The target was a transcriptional regulator from Bacillaceae, possibly a single domain of it.

Target sequence: MYYYGERKPLKERMEEKEKEILGVIAKLLKKGNHPPSVREITRAAGMNSTSTTFEYLKRLQKKGLIDWEPKKIRTLKIIKKESSAE

Starting antibody Fv, with heavy (HC) and light (LC) chains each numbered sequentially: VH: EVQLQQSGAELVKPGASVKISCKASGYRFAIYIMNWVKQSRGKSLEWIGYIEPVFDSTNYNQRFKGKATLTVDKSSSTAYIQLNSLTSEDSAVYYCARGTIAKGNAMDYWGQGTSVTVSS VL: DIVMTQTTSSLSASLGDRVTISCRASQDIDDDLNWYQQKPDGTVKLLLYYASRLQSGVPSRFSGSGSGTDYSLTISNLEPEDIATYYCQQTYKTPYTFGGGTKLEIK

Modelled complex:
Amino acid sequence: MYYYGERKPLKERMEEKEKEILGVIAKLLKKGNHPPSVREITRAAGMNSTSTTFEYLKRLQKKGLIDWEPKKIRTLKIIKKESSAE
Amino acid sequence: EVQLQQSGAELVKPGASVKISCKASGYRFAIYIMNWVKQSRGKSLEWIGYIEPVFDSTNYNQRFKGKATLTVDKSSSTAYIQLNSLTSEDSAVYYCARGTIAKGNAMDYWGQGTSVTVSS
Amino acid sequence: DIVMTQTTSSLSASLGDRVTISCRASQDIDDDLNWYQQKPDGTVKLLLYYASRLQSGVPSRFSGSGSGTDYSLTISNLEPEDIATYYCQQTYKTPYTFGGGTKLEIK
């Protein structure tokens, strides 16, 4: 719902999209046998641009929520432990 | 190695407030959600809400809006729940429980629980 | 709110038995179904998530099955430490909700 035509701050709007994309990634990983591609994430999130999707993936990675091997997006994973046990 | 250590039992009067702490260790605090769960004596578990430190955001069960306030101190890896305007119906054990979207927000590690008794 | 129903509130079985605990959701929850064990001293542990995925450190005699609205937890070869109350929980949609619990006693 709008407040008097105001928009949420840019940071908050971007973080809402980050959470949405993180949820899409989790759903794809739950159902699939392999990490999703940027294209699969873009489609599942209802977005039009793989480059825009990838920018959000980099933001999530910088926050430590996801990771992948360089140049291998098909190694995408959601970070679930930091301890030496994992 | 993942541990959630809660503050001790509370005996309080009706109308008072209480603040329970949950000190986390053994993992990167900021990127996991922290849930709070209530269990009245002899009853099932009831989800109060969670807080997401990385996004500075909360999600509350509507039944606990106005009753409970969830906060974190990232520098000390500690989550808090404040319960206001206490009545005998708030007497329960309160748990903190960590969650991760990688497990569909299942609560994979729990604190030991904190007993709150509201006496007349 | 999604209502989680465990129709059996109490269950008695012998050591070595196989028991099955049922859980029904009031709508499809897409396998976002978790199982917890609460010991008599109040300690709570995750057993299974995504309906059938085993949490680290949980013995393989615990297993989960089901889909849609109907789920179950199976405990094979019951041991004395399995005396506990078992709760299902959905994390498909907030507010997250728990079943009423099934208390397991070993006779």

Nothing here was measured: all structures and outcomes are computer predictions.

Trial 1 swapped HC isoleucine 31 to glutamate and HC serine 57 to aspartate, and the variant was predicted to bind far worse. In the parent, the best design so far, Ile31 lay against target Gly64, Leu65 and Ile79, while Ser57 hydrogen-bonded to target Lys19. The variant could not be placed reliably, though a charge beside that greasy patch may have been costly.

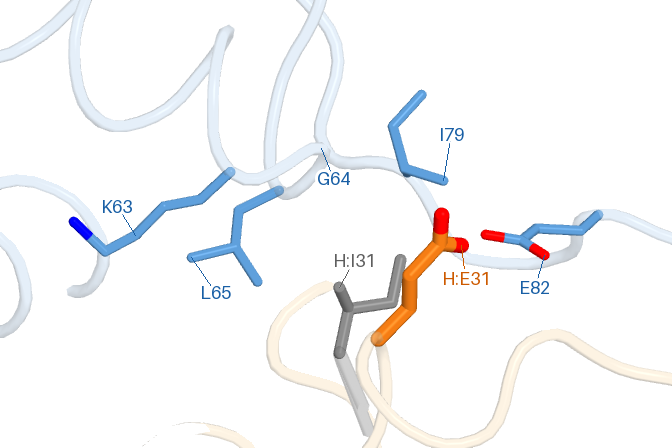
HC isoleucine 31 (old, gray) to glutamate (new, orange), overlaid on the parent's pose near target Gly64, Leu65 and Ile79 (blue). Each close-up shows one of several predicted models, with close polar atoms joined by dashes; the discussion ignores those that don't recur across predictions.

Following trial 2, HC lysine 103 to aspartate, the binder was expected to hold the target more tightly. Lys103 in CDR-H3 had no stable partner, whereas Asp103 formed a salt bridge with target Lys80. Reversing the charge apparently suited this lysine-rich loop, despite lost contacts from HC Ile31 to target Gly64 and HC Tyr32 to target Lys81. This became the parent.

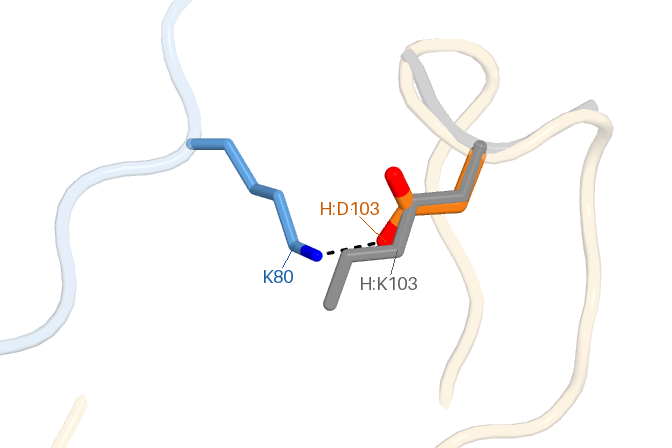
HC lysine 103 to aspartate, with target Lys80.

According to the prediction, trial 3, HC serine 57 to leucine with LC tyrosine 50 to arginine, made the binder far worse at holding the target. No dependable pose emerged. Leucine could not reproduce serine's hydrogen bond to target Lys19, and arginine brought like charge to where tyrosine had rested against target Lys30. Either could have mattered.

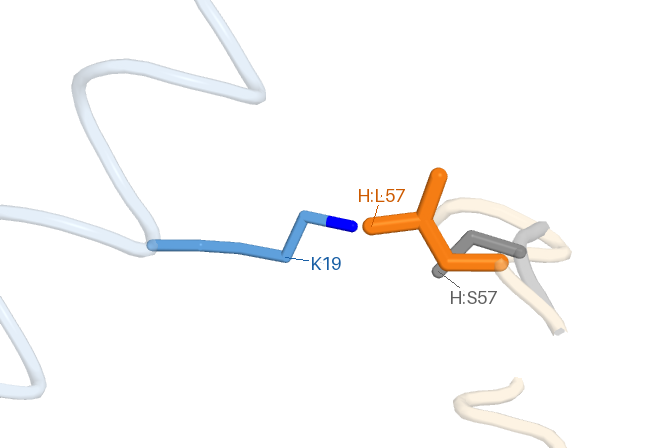
HC serine 57 to leucine, overlaid on the parent's pose near target Lys19.

Trial 4, HC phenylalanine 55 to threonine with LC arginine 53 to histidine, was a large step backward in predicted binding. Phe55 in CDR-H2 had spanned target Glu15, Glu18, Lys19, Lys63 and Leu65, and Arg53 had hydrogen-bonded to the target's Lys30 backbone. The new pose was uncertain, but threonine was probably too small to replace the ring.

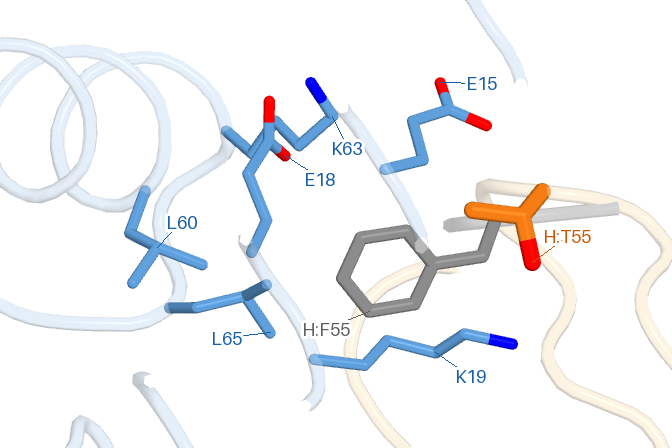
HC phenylalanine 55 to threonine, overlaid on the parent's pose near target Glu15, Glu18, Lys19, Lys63 and Leu65.

Under trial 5, HC glycine 26 to glutamine, HC isoleucine 31 to arginine and LC aspartate 31 to serine, predicted binding was impaired. Arg31 kept target Ile79 and gained a hydrogen bond to the Gly64 backbone, but gave up Leu65, possibly a poor trade. HC position 26 stayed unengaged, and LC position 31 only grazed target Lys30 before and after.

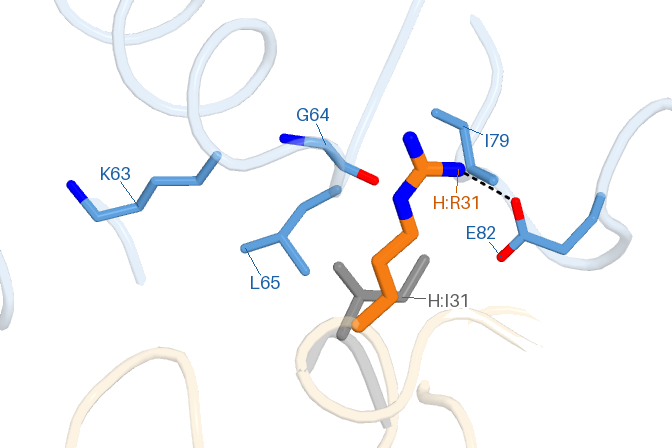
HC isoleucine 31 to arginine, with target Gly64, Leu65 and Ile79.

The trial 6 variant, LC tyrosine 92 to aspartate, was predicted to bind about equally. Neither residue made lasting contact from CDR-L3, so the added charge presumably had no partner. The parent was retained.

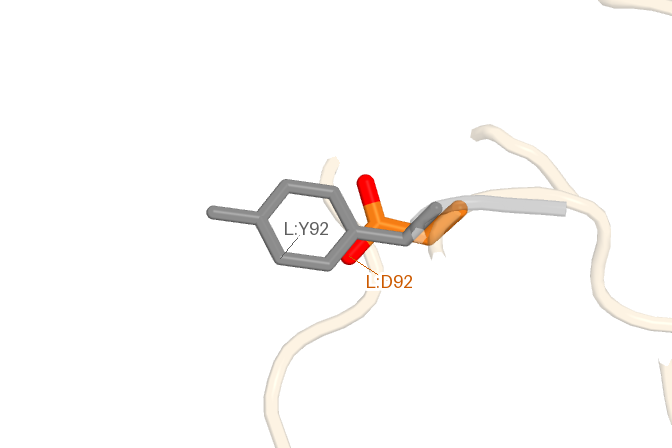
LC tyrosine 92 to aspartate, with no target residue close enough to draw.

Trial 7 combined HC isoleucine 101 to leucine, HC aspartate 103 to tyrosine and LC arginine 53 to glutamate, after which the binder was expected to hold far less tightly. The swaps reshaped the side chain lying against target Leu22, Ala26 and Ile78, removed the charge paired with target Lys80, and replaced a hydrogen-bond donor to the target's Lys30 backbone. No trustworthy pose resulted, and the causes could not be separated.

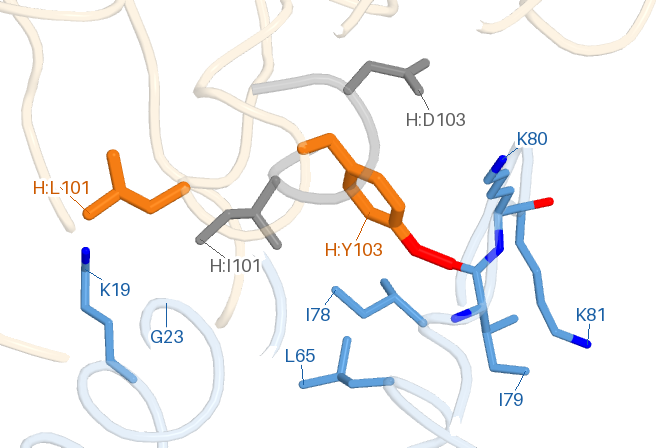
HC isoleucine 101 to leucine and aspartate 103 to tyrosine, with target Ile78, Ile79, Lys80 and Lys81.

By the prediction, trial 8, HC glutamate 52 to phenylalanine, threonine 100 to tyrosine and alanine 102 to serine, made the binder better at holding the target. Phe52 traded a salt bridge with target Lys19 for hydrophobic contact with Leu22. Where Thr100 had only brushed the target, Tyr100 covered Ile78, Ile79 and Lys81 and hydrogen-bonded to the Ile79 backbone. Ser102 kept target Ile78 but lost Lys80. The rings plausibly buried more surface, though no swap was isolated. All three entered the new parent.

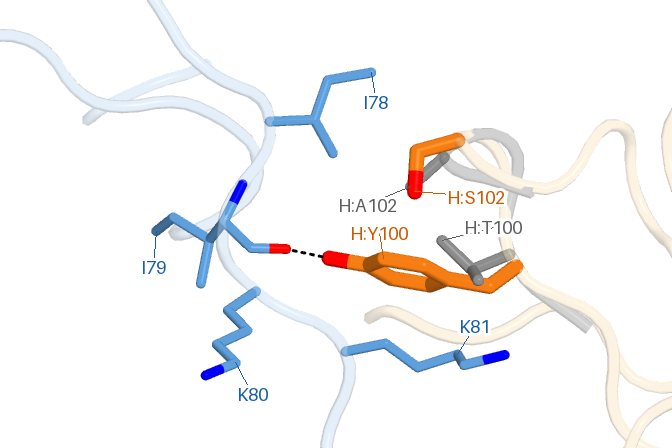
HC threonine 100 to tyrosine and alanine 102 to serine, with target Ile78, Ile79, Lys80 and Lys81.

Trial 9, LC aspartate 31 to alanine with LC tyrosine 50 to arginine, was a large setback in modelled binding. Arg50 still lay against target Lys30, while Ala31 lost aspartate's glancing contact with it. Both swaps made this region more positive, probably unwelcome beside a lysine. Farther away, HC contacts with target Glu82 and Ser83 were lost, although others formed with Lys80.

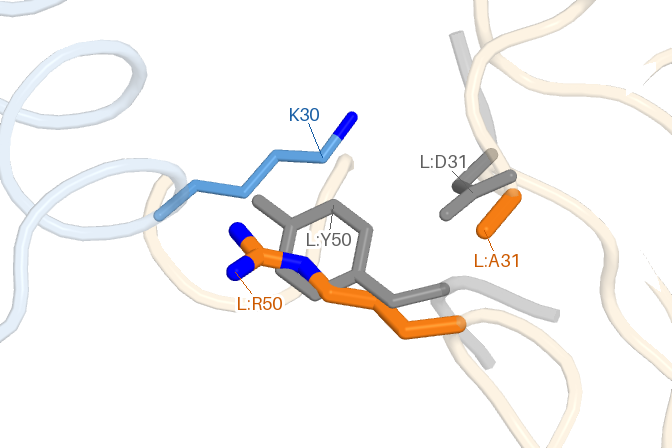
LC tyrosine 50 to arginine and aspartate 31 to alanine, with target Lys30.

Predicted binding under trial 10, HC arginine 28 to histidine, was impaired. Arg28 in CDR-H1 had held target Glu82 through packing, a salt bridge and a backbone hydrogen bond. His28 merely grazed target Lys81, suggesting that the shorter, mostly neutral side chain could not replace arginine's long, charged one.

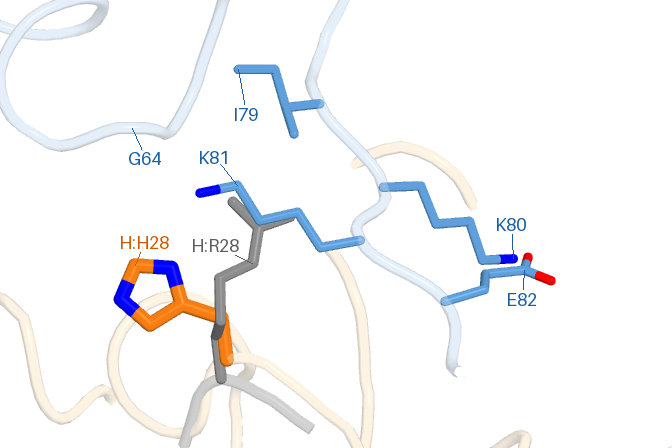
HC arginine 28 to histidine, with target Lys81 and Glu82.

The trial 11 variant, with HC phenylalanine 52 to valine, isoleucine 101 to methionine and tyrosine 109 to histidine, was computed to bind far worse. Phe52 and Ile101 had both covered target Leu22, and Tyr109 had hydrogen-bonded to the target's Ser84 backbone. Disturbing both partners of Leu22 may have hurt, but no reliable pose was available to show it.

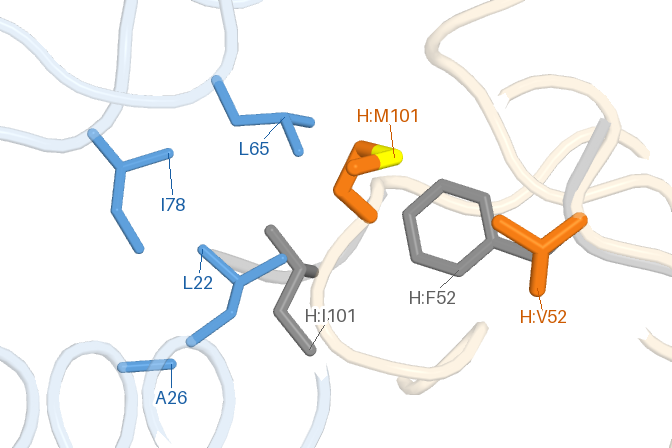
HC isoleucine 101 to methionine and phenylalanine 52 to valine, overlaid on the parent's pose near target Leu22, Ala26 and Ile78.

Following trial 12, HC tyrosine 32 to alanine, the binder was expected to hold about as tightly as the parent. Alanine lost the ring's contact with target Lys81 and its hydrogen bond to the Glu82 backbone. New packing, from HC Ile31 to target Ile79 and from HC Phe52 and Val54 to target Leu65, perhaps compensated. The swap was not kept.

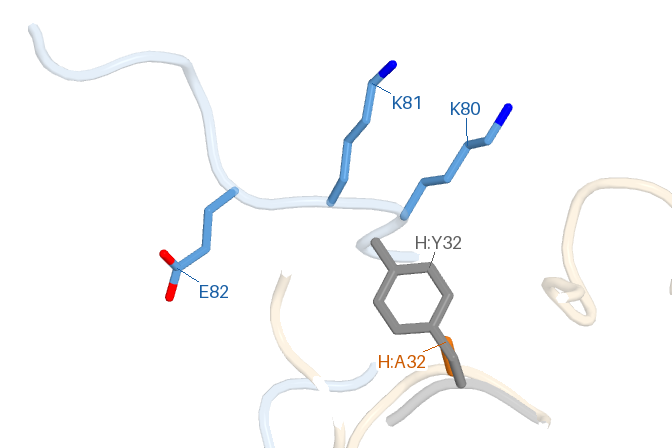
HC tyrosine 32 to alanine, with target Lys80, Lys81 and Glu82.

According to the prediction, trial 13, HC arginine 28 to lysine, HC tyrosine 100 to phenylalanine and LC aspartate 30 to glutamate, worsened the binder's hold. Lys28 lost target Glu82 despite retaining its charge. Phe100 still covered target Ile78 and Ile79 but lacked the hydrogen bond. Glu30 kept a backbone hydrogen bond to target Lys30 but lost the salt bridges to Lys30 and Lys31. Each conservative swap thus dropped a polar contact, suggesting that exact geometry mattered.

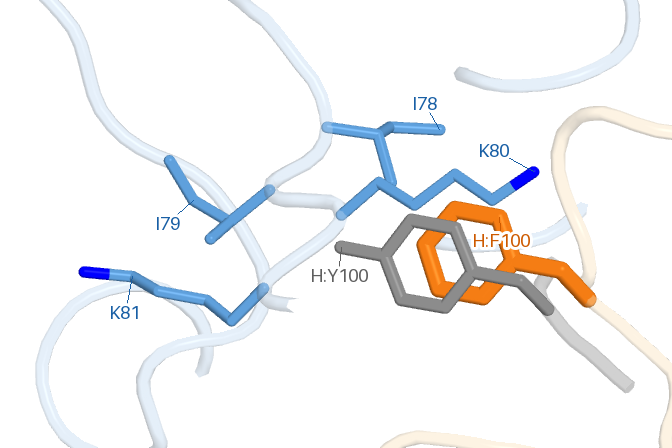
HC tyrosine 100 to phenylalanine, with target Ile78, Ile79, Lys80 and Lys81.

In predicted binding, trial 14, HC phenylalanine 55 to tyrosine with LC tyrosine 50 to phenylalanine, improved on the parent. Tyr55 retained most of the ring's contacts, losing target Leu65 but adding a hydrogen bond to Glu18. Phe50 rested against target Lys30 as before, while LC Arg53 lost its hydrogen bond there. The new hydroxyl may explain the gain, but the swaps came together. Both were carried forward.

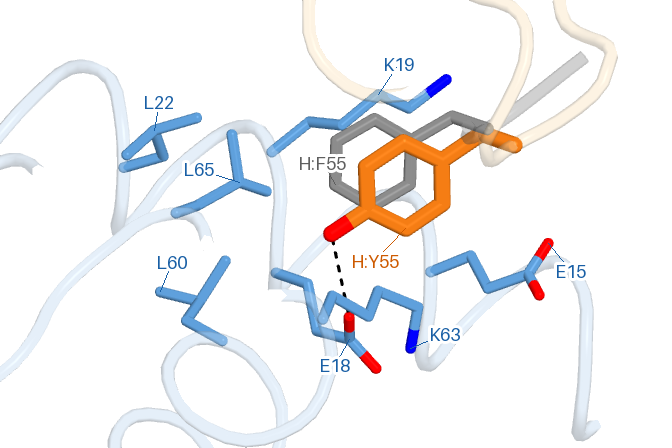
HC phenylalanine 55 to tyrosine, with target Glu15, Glu18, Lys19 and Lys63.

Modelled binding under trial 15, LC lysine 93 to asparagine, was preserved. Neither residue engaged the target consistently, which likely explains the indifference, and the parent stood.

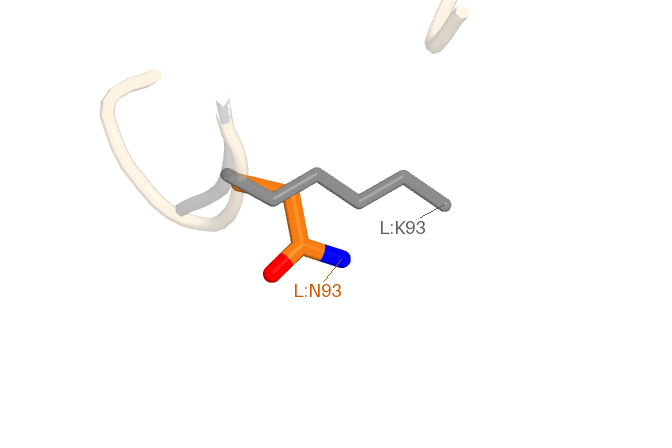
LC lysine 93 to asparagine, with no target residue close enough to draw.

The best design came from trial 14. It carried HC Phe52, Tyr55, Tyr100, Ser102 and Asp103 plus LC Phe50, had a confidently modelled interface, and was predicted to bind far better than the start.

Its sequence: VH: EVQLQQSGAELVKPGASVKISCKASGYRFAIYIMNWVKQSRGKSLEWIGYIFPVYDSTNYNQRFKGKATLTVDKSSSTAYIQLNSLTSEDSAVYYCARGYISDGNAMDYWGQGTSVTVSS VL: DIVMTQTTSSLSASLGDRVTISCRASQDIDDDLNWYQQKPDGTVKLLLYFASRLQSGVPSRFSGSGSGTDYSLTISNLEPEDIATYYCQQTYKTPYTFGGGTKLEIK

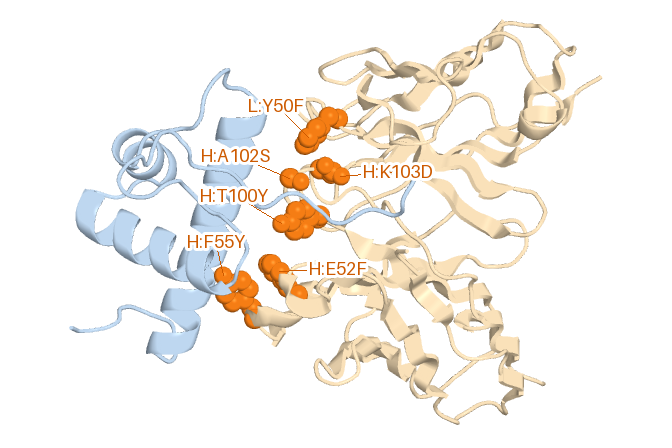
The whole final complex, with the target pale blue, the binder pale orange and side chains differing from the start as orange spheres.

Overall, the predictions favored hydrophobic cover for the target's Leu22, Ala26, Leu65, Ile78 and Ile79, supplied by HC Ile31, Phe52, Tyr100 and Ile101. The preferred designs had tyrosines where a ring could both pack and hydrogen-bond: HC 55 at target Glu18 and HC 100 at the target's Ile79 backbone. They also matched charges, with HC Arg28 at target Glu82, HC Asp103 beside target Lys80 and Lys81 (finally pairing with Lys81), and LC Asp30 and Asp32 at target Lys30, flanked by an aromatic at LC 50.

The predictions disfavored histidine at HC 28 and, with less certainty because the swaps came in groups, lysine there, a charge at HC 31, arginine at LC 50, replacing HC Ser57 or Ile101, and shrinking the rings at HC 52 or 55. The swaps tried at HC 32, LC 92 and LC 93 made little predicted difference.